A tryptophan stands out on this site of the target, a DUF4440 domain-containing protein from Epilithonimonas. It lies on a sheet of strands, among other hydrophobic side chains and near several charged ones. The starting design, a minibinder of 71 residues, sets three helices against this surface and extends its C-terminal tail to a second aromatic patch.

Target sequence: MKMLQVFLMFCFVLGLSQHSRTEKNLLFQVSKLDSLMEENDSKILDLFSDDVSFGHSNGWVQNYADFKKDFESGKVKYESVKQTELKEFKTKNKFAIIRRIIAVKGFYNKEIFDMKLSVLEFWIRQKGKWKLWSRQAVSSKI

Starting binder sequence: SSEDDAEEERIERRIKRLMRILYEMGLSEEVERAARAGDDLAEFLRRLRRAYRAARAAGRRPVERSDRIPV

Folding the sequences together gives this model.
Amino acid sequence: MKMLQVFLMFCFVLGLSQHSRTEKNLLFQVSKLDSLMEENDSKILDLFSDDVSFGHSNGWVQNYADFKKDFESGKVKYESVKQTELKEFKTKNKFAIIRRIIAVKGFYNKEIFDMKLSVLEFWIRQKGKWKLWSRQAVSSKI
Amino acid sequence: SSEDDAEEERIERRIKRLMRILYEMGLSEEVERAARAGDDLAEFLRRLRRAYRAARAAGRRPVERSDRIPV
């Protein structure tokens, strides 16, 4: 009885800190990226590094100016952006690597999209803040 | 120092260029693998160069766009 209780308490304590403060800040920024995208809020650009590469499932890789132009003009309009799975992430020095599945719905140039994407994201820590540095999407078969 | 910062920015630009090339070749998994294995930016760059050379030797070509909507 005591050994089981000690074991369970030890496992509970080990599980309390799923993520470091730095990792929690990163995951908050990732959630903010999705929320701002879903809201079509141009403050999303504050989350980008100046040299961001934003790769779409169709093979187009937008730079900062490309993304800003389409997003602010309303050529792309998101209706829903939901993370359905966080496969894993890793922080190393000033970089973080994230694999996740997102479900996106909306319009591009008047054409409806409703897709699941597997995205590989690189985030970089700049002046104490996590910024999106690279993202590449591919269509998910799920 | 500013010289160390300039060198780091140069490495970062080279990494970004190679990542883009490898993405266009459909090798995003190789990019992820290189990033996870490297301990610093210089090692990441070296691994990306290795992946690129292997892709070229295998005759890998950029993947054509597969859908009409950039998402």

Every structure and binding outcome here is a computer prediction, not a measurement. Each candidate changes the binder and is compared with the best design so far, from which it is built.

Val31, in the binder's second helix, rests against target Phe122. What does Val31→Met do?

Result: The change is computed to be strongly unfavorable, and the binder can no longer be placed reliably on the target. Methionine may be too long for the space that compact valine fills.

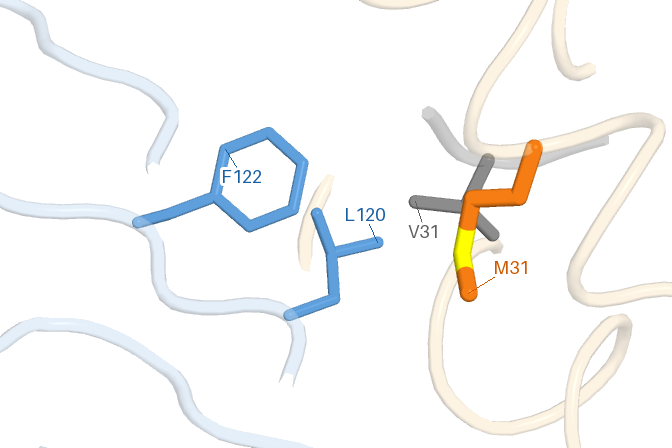
Val31→Met, with the old side chain in gray, the new one in orange, and target Leu120 and Phe122 in blue. Only one of the repeated predictions is pictured each time, with dashes for its possible hydrogen bonds; the text goes by what most predictions agree on, which may be fewer bonds.

Glu12, in the binder's first helix, forms a salt bridge with target Lys94. How does Glu12→Trp fare?

Result: It is computed to be unfavorable, with no dependable model of the complex. Tryptophan cannot pair with the lysine's charge, and its bulk may also be hard to fit.

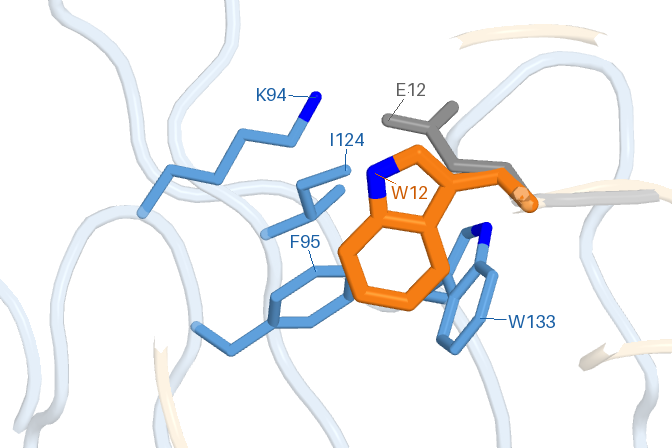
Glu12→Trp laid onto the earlier design's pose, near target Lys94, Phe95, Ile124 and Trp133.

What about Ser2→Asp, at the start of the first helix, where serine makes no lasting contact with the target?

Result: This is computed to be favorable and is carried forward. Aspartate has no steady partner either. Elsewhere, binder Val31 reaches target Leu120, and binder Tyr23 loses its hydrogen bond to target Ser134. These contacts do not clearly explain the gain, though a negative charge often steadies the N-terminal end of a helix.

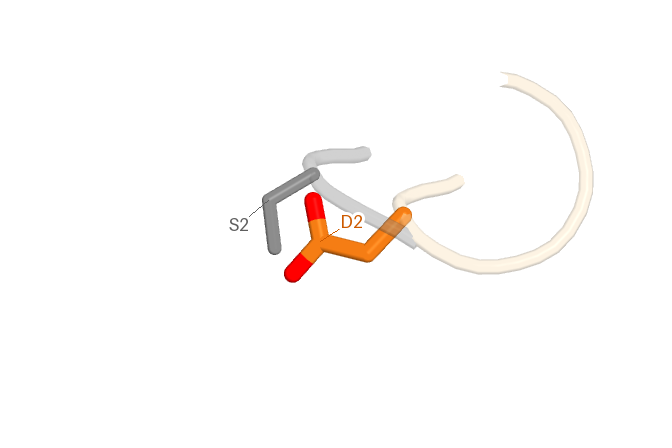
Ser2→Asp, with no target residue close enough to draw.

Tyr23, in the first helix, lies against target Leu120 and Gln136. What follows from Tyr23→Asn?

Result: The candidate is computed to be very unfavorable. Asparagine only grazes target Gln136, and new packing between binder Glu12 and target Trp133 does not compensate. A short amide probably cannot cover the surface that the ring spans.

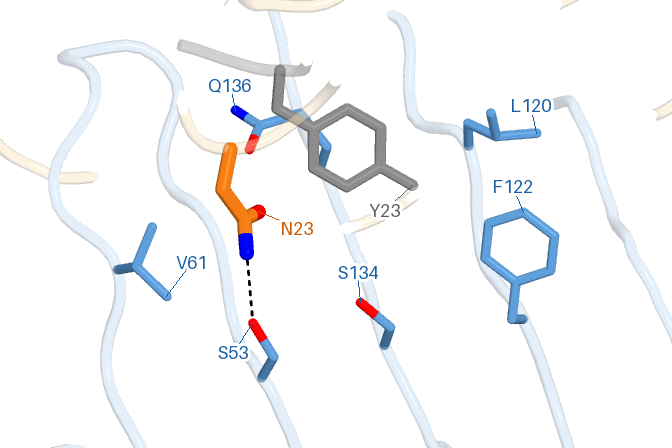
Tyr23→Asn among target Ser53, Leu120, Ser134 and Gln136.

In the binder's tail, Pro70 nestles among target His56, Trp60 and Tyr108. What is the effect of Pro70→Gly?

Result: The effect is computed to be strongly unfavorable. Glycine makes a backbone hydrogen bond to target Ser57 but none of the ring contacts, and neighboring hydrogen bonds rearrange. Proline likely supplies both a surface for the aromatic rings and stiffness for the tail.

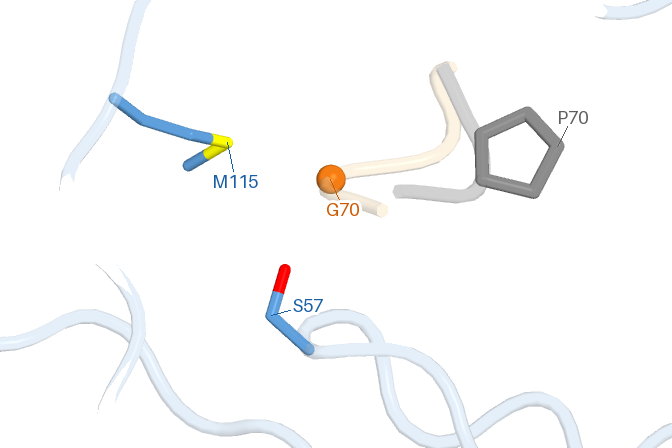
Pro70→Gly near target Ser57 and Met115, with the old binder laid onto the new pose.

Glu32, in the second helix, forms a salt bridge with target Arg99 and touches target Leu120. How does Glu32→Met compare?

Result: Methionine is computed to be unfavorable. It packs against target Glu88, Ile97 and Leu120, but the salt bridge is gone and binder Arg36 now sits near the like charge of target Arg99. The glutamate seems to balance these positive charges.

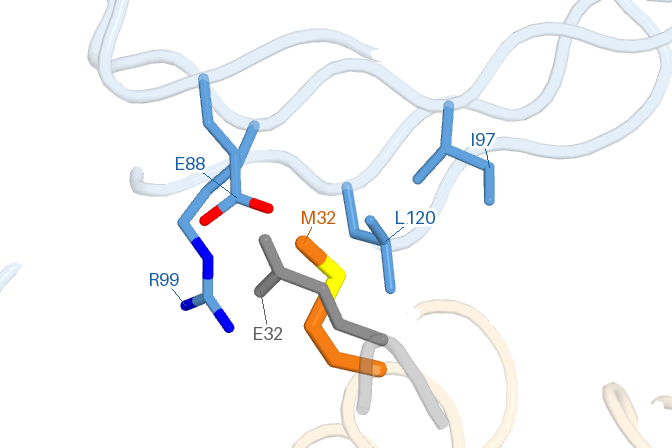
Glu32→Met beside target Glu88, Ile97, Arg99 and Leu120.

Ser28, in the second helix, hydrogen-bonds to target Arg99, while binder Pro70 meets target His56, Trp60 and Tyr108. What comes of Ser28→Gln + Pro70→Phe?

Result: Together they are computed to be highly unfavorable. Glutamine lies against target Gln136. Phenylalanine packs against target Met115 in place of the three rings, with its backbone bonded to target Ser57. A displaced tail is a plausible cause, but the two changes cannot be separated.

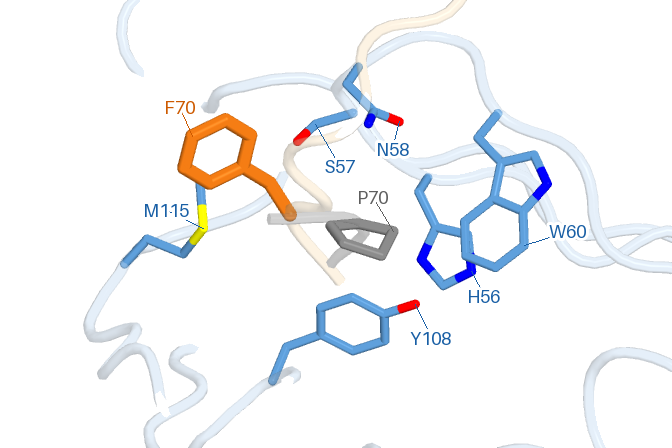
Pro70→Phe with target His56, Ser57, Trp60, Tyr108 and Met115.

In the first helix, Lys16 pairs with target Asp51, leans on target Trp133 and hydrogen-bonds to the backbone of both, while binder Arg20 touches target Val61. What does Lys16→Tyr + Arg20→Trp do?

Result: The pair is computed to be strongly unfavorable, and no trustworthy bound arrangement emerges. Two large rings one helical turn apart may crowd the sheet, though either could be responsible.

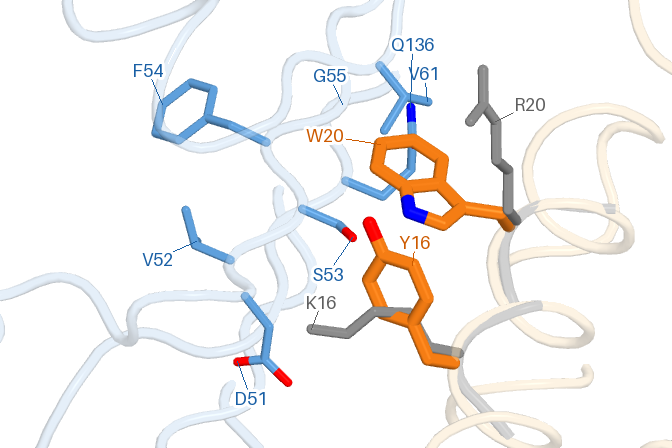
Lys16→Tyr + Arg20→Trp laid onto the earlier design's pose, near target Asp51, Ser53 and Val61.

Phe44, in the binder's third helix, contacts target Phe122. What happens with Phe44→Ala?

Result: Alanine is computed to be very unfavorable, leaving the binder's position uncertain. Removing the ring probably opens a hydrophobic gap and may also loosen the binder's own fold.

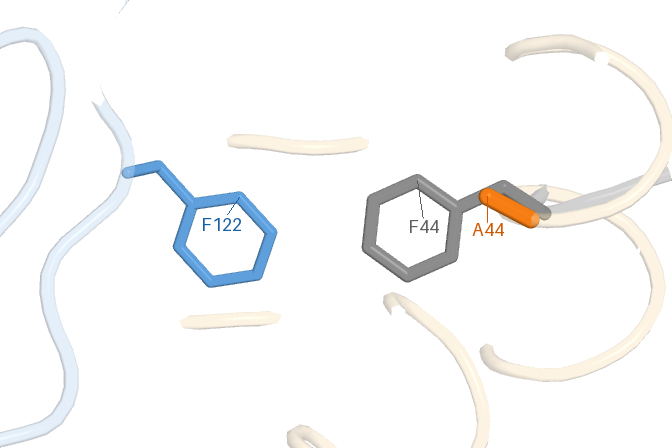
Phe44→Ala laid onto the earlier design's pose, beside target Phe122.

Ile69, in the tail, sits against target Tyr108, Glu111 and Phe113. How does Ile69→Thr turn out?

Result: It is computed to be unfavorable. Threonine keeps target Tyr108 and hydrogen-bonds to target Glu111, but loses target Phe113. The polar bond apparently does not repay the lost hydrophobic packing.

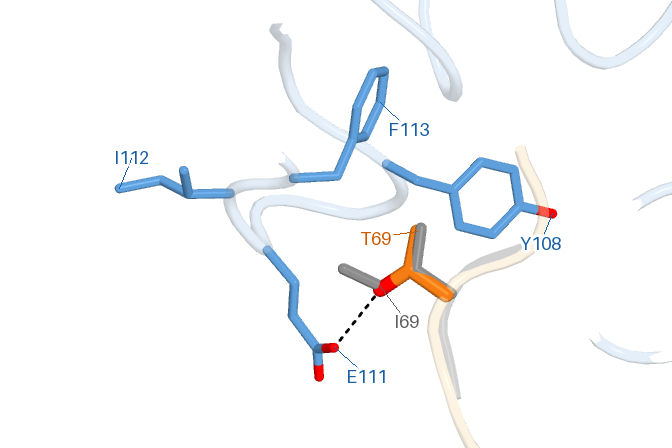
Ile69→Thr next to target Tyr108, Glu111 and Phe113.

Gly38, in the loop after the second helix, hydrogen-bonds through its backbone to target Lys92, and binder Ile69 touches target Tyr108, Glu111 and Phe113. What about Gly38→Ala + Ile69→Leu?

Result: This candidate is computed to be unfavorable. Alanine keeps the backbone bond, while leucine retains only target Glu111, and several first-helix contacts shift. Isoleucine's branching may suit the two aromatic rings better, although a cost from alanine cannot be excluded.

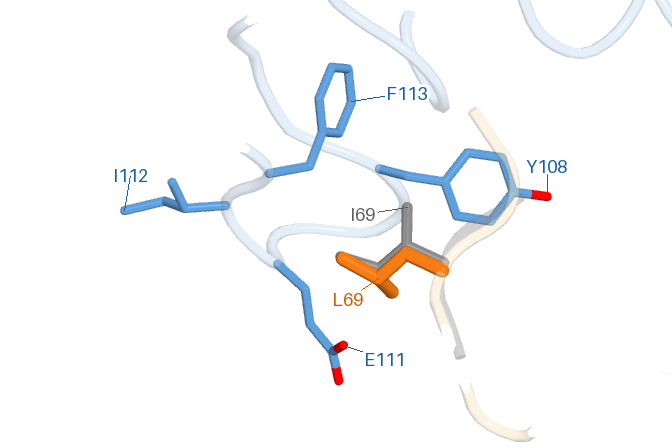
Ile69→Leu beside target Tyr108, Glu111 and Phe113.

Binder Lys16 engages target Asp51 and Trp133, whereas Ala37, in the second helix, only brushes target Lys92. How does Lys16→Tyr + Ala37→Lys fare?

Result: The combination is computed to be strongly unfavorable and gives no reliable complex. Both candidates carrying Tyr16 end this way, which suggests the ring fits poorly, but neither tests it alone.

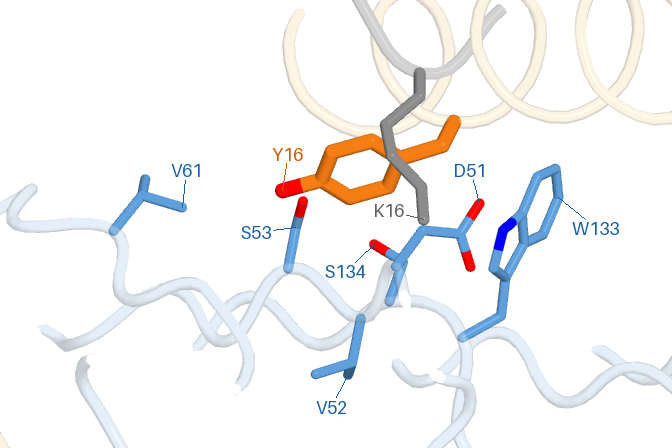
Lys16→Tyr near target Asp51, Ser53 and Trp133.

In the tail, Arg65 lies on target Trp60, and binder Pro70 contacts the same ring along with target His56 and Tyr108. What follows from Arg65→Phe + Pro70→His?

Result: These changes are computed to be unfavorable. Phenylalanine settles against target Asn58 and Gly59, and histidine against target Met115, while binder Ile69 loses target Glu111 and Phe113. Neither new residue packs against target Trp60, so the tail is probably less well seated.

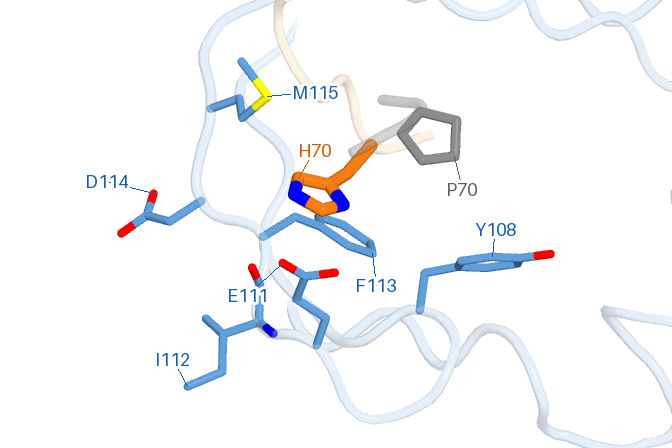
Pro70→His near target Tyr108, Phe113 and Met115, with the old binder laid onto the new pose.

Ile15, in the first helix, presses on target Trp133. What is the effect of Ile15→Phe?

Result: Phenylalanine is computed to be highly unfavorable, and the binder finds no convincing placement. Both side chains are hydrophobic, so the likely problem is the ring's size and shape.

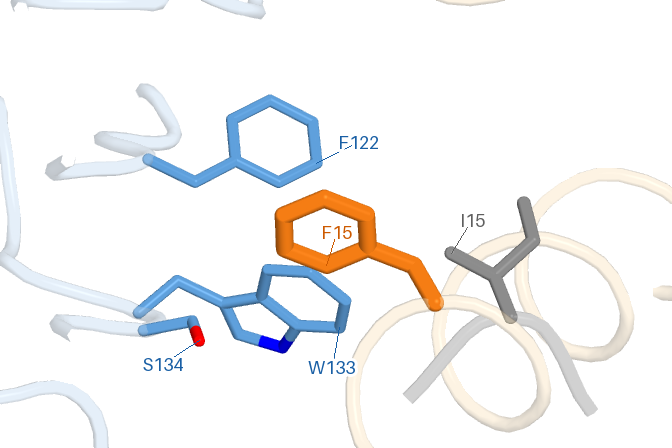
Ile15→Phe with target Phe122, Trp133 and Ser134.

Ala35, in the second helix, touches target Ile97 and Phe122 and makes a backbone hydrogen bond to target Lys92, while binder Arg65 rests on target Trp60. What comes of Ala35→Gly + Arg65→Pro?

Result: The pair is computed to be strongly favorable, and both join Asp2 in the best design so far. Glycine keeps the backbone bond but gives up the packing, and proline covers target Gly59 and Trp60. Binder Glu12 gains target Ile124 and Trp133, binder Lys16 trades its salt bridge with target Asp51 for packing, and binder Tyr23 and Val31 leave target Leu120. Proline may stiffen the tail, and glycine may let the helices settle differently, but neither can be credited alone.

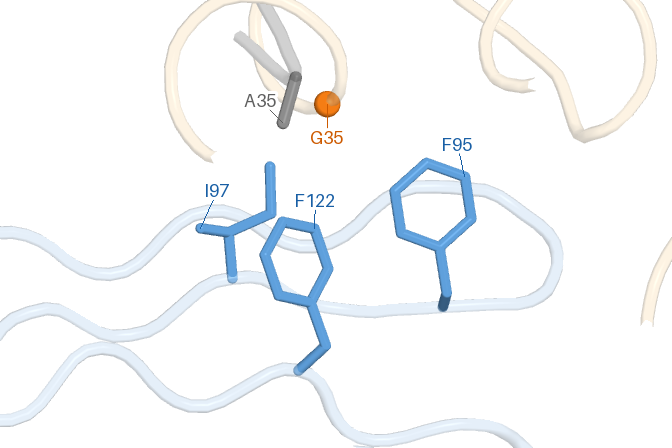
Ala35→Gly beside target Phe95, Ile97 and Phe122.

Glu24, in the first helix, lies against target Val61. How does Glu24→Val compare?

Result: The change is computed to be very unfavorable, with no dependable bound structure. The earlier contact does not explain so large a loss. Valine's shorter reach or weaker preference for helices may contribute.

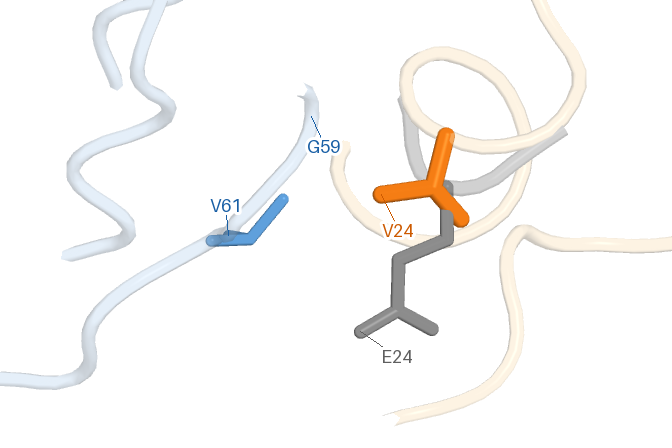
Glu24→Val laid onto the earlier design's pose, near target Gly59 and Val61.

Binder Lys16 now packs against target Asp51, Val52 and Trp133, and hydrogen-bonds to target Ser53 and the backbone of Asp51. What does Lys16→Gly do?

Result: Glycine is computed to be favorable and is carried forward. It only skims target Asp51, Ser53 and Trp133, and binder Glu12 loses target Trp133, so the contacts do not account for the gain. Lysine may be cramped or costly to bury here, and tight space would also fit the Tyr16 candidates.

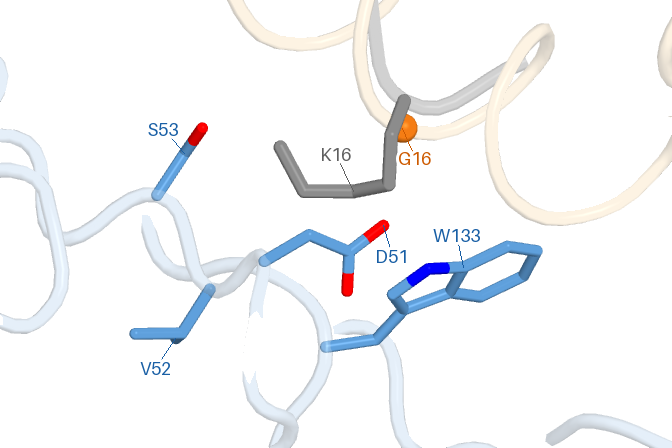
Lys16→Gly with target Asp51, Val52, Ser53 and Trp133.

Asp39, in a binder loop, hardly reaches target Lys92, while binder Phe44 now sits among target Phe95, Phe122 and Trp133. What happens with Asp39→Lys + Phe44→Leu?

Result: The candidate is computed to be about neutral and is not kept. Lysine stays at the fringe of target Lys92, and leucine meets the same aromatic residues, though binder Arg36 and Leu41 lose some packing. Unlike alanine, leucine seems large enough to fill this space.

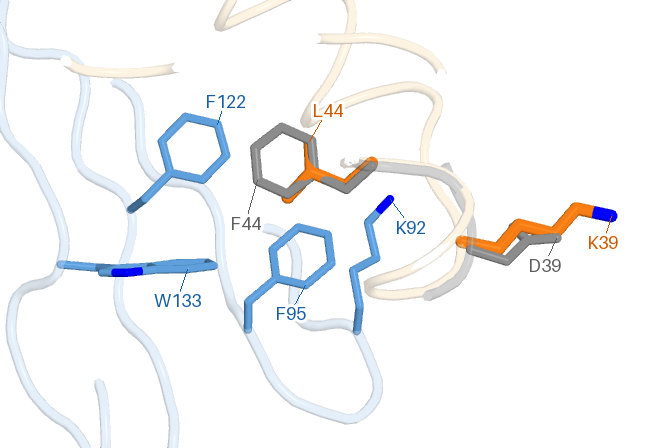
Asp39→Lys + Phe44→Leu near target Lys92, Phe95, Phe122 and Trp133.

Binder Arg20 lies along target Val61 and hydrogen-bonds to its backbone, and binder Ile69 contacts target Tyr108, Glu111 and Phe113. How does Arg20→Leu + Ile69→Leu turn out?

Result: It is computed to be strongly unfavorable, and the complex cannot be modelled with confidence. Leucine's side chain cannot make arginine's hydrogen bond, and Leu69 also appears in an earlier unfavorable pair, so both changes may contribute.

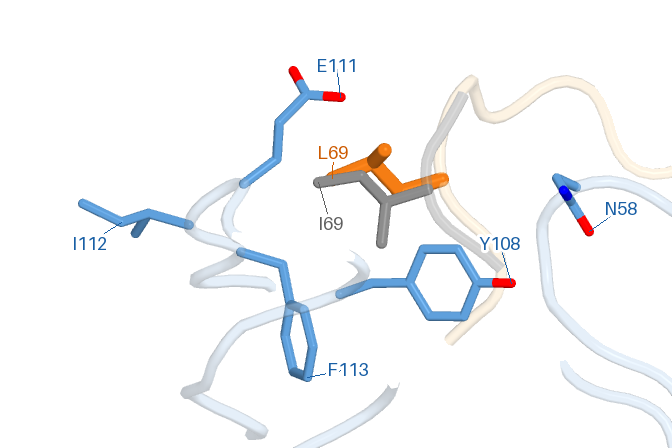
Ile69→Leu near target Asn58, Tyr108, Glu111 and Phe113.

Which design comes out best overall? It carries Ser2→Asp + Lys16→Gly + Ala35→Gly + Arg65→Pro. It is computed to be far more favorable than the starting design, and its interface is predicted with confidence.

Best binder sequence: SDEDDAEEERIERRIGRLMRILYEMGLSEEVERAGRAGDDLAEFLRRLRRAYRAARAAGRRPVEPSDRIPV

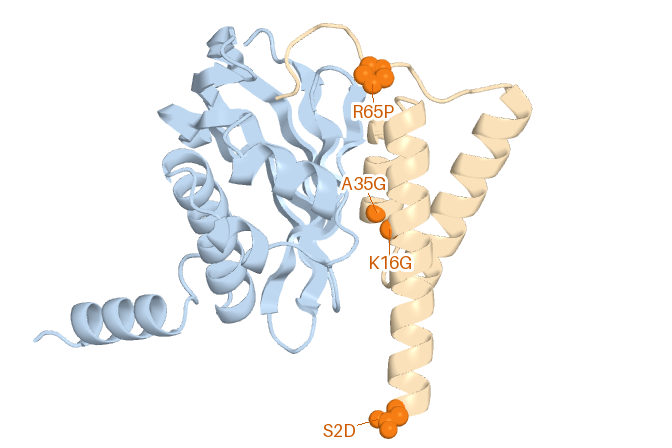
The whole final complex, with the target in pale blue, the binder in pale orange, and side chains that differ from the start as orange spheres.

What does this target want from a binder? The predictions favor closely fitted hydrophobic side chains over target Phe122 and Trp133, supplied by binder Ile15, Met19, Val31, Leu41 and Phe44. Size matters in both directions: phenylalanine at 15, methionine at 31 and alanine at 44 are all disfavored, while leucine at 44 appears tolerated. Nearby, tyrosine at 23 is preferred to the shorter asparagine.

Around this core, the predictions favor keeping binder Glu32 opposite target Arg99, along with Glu12, Glu24 and probably Arg20. Every hydrophobic replacement tried at these positions belongs to an unfavorable candidate. Binder position 16 does better with glycine than with lysine, despite lysine's contacts, and tyrosine there is best avoided.

In the tail, the predictions favor Ile69 against target Tyr108 and Phe113, and Pro70 among target His56, Trp60 and Tyr108, with backbone hydrogen bonds to target Ser57 and Asn58. Candidates with glycine or an aromatic ring at 70, or threonine or leucine at 69, all fall behind. Proline at binder position 65, against target Trp60, is favored in combination with glycine at 35.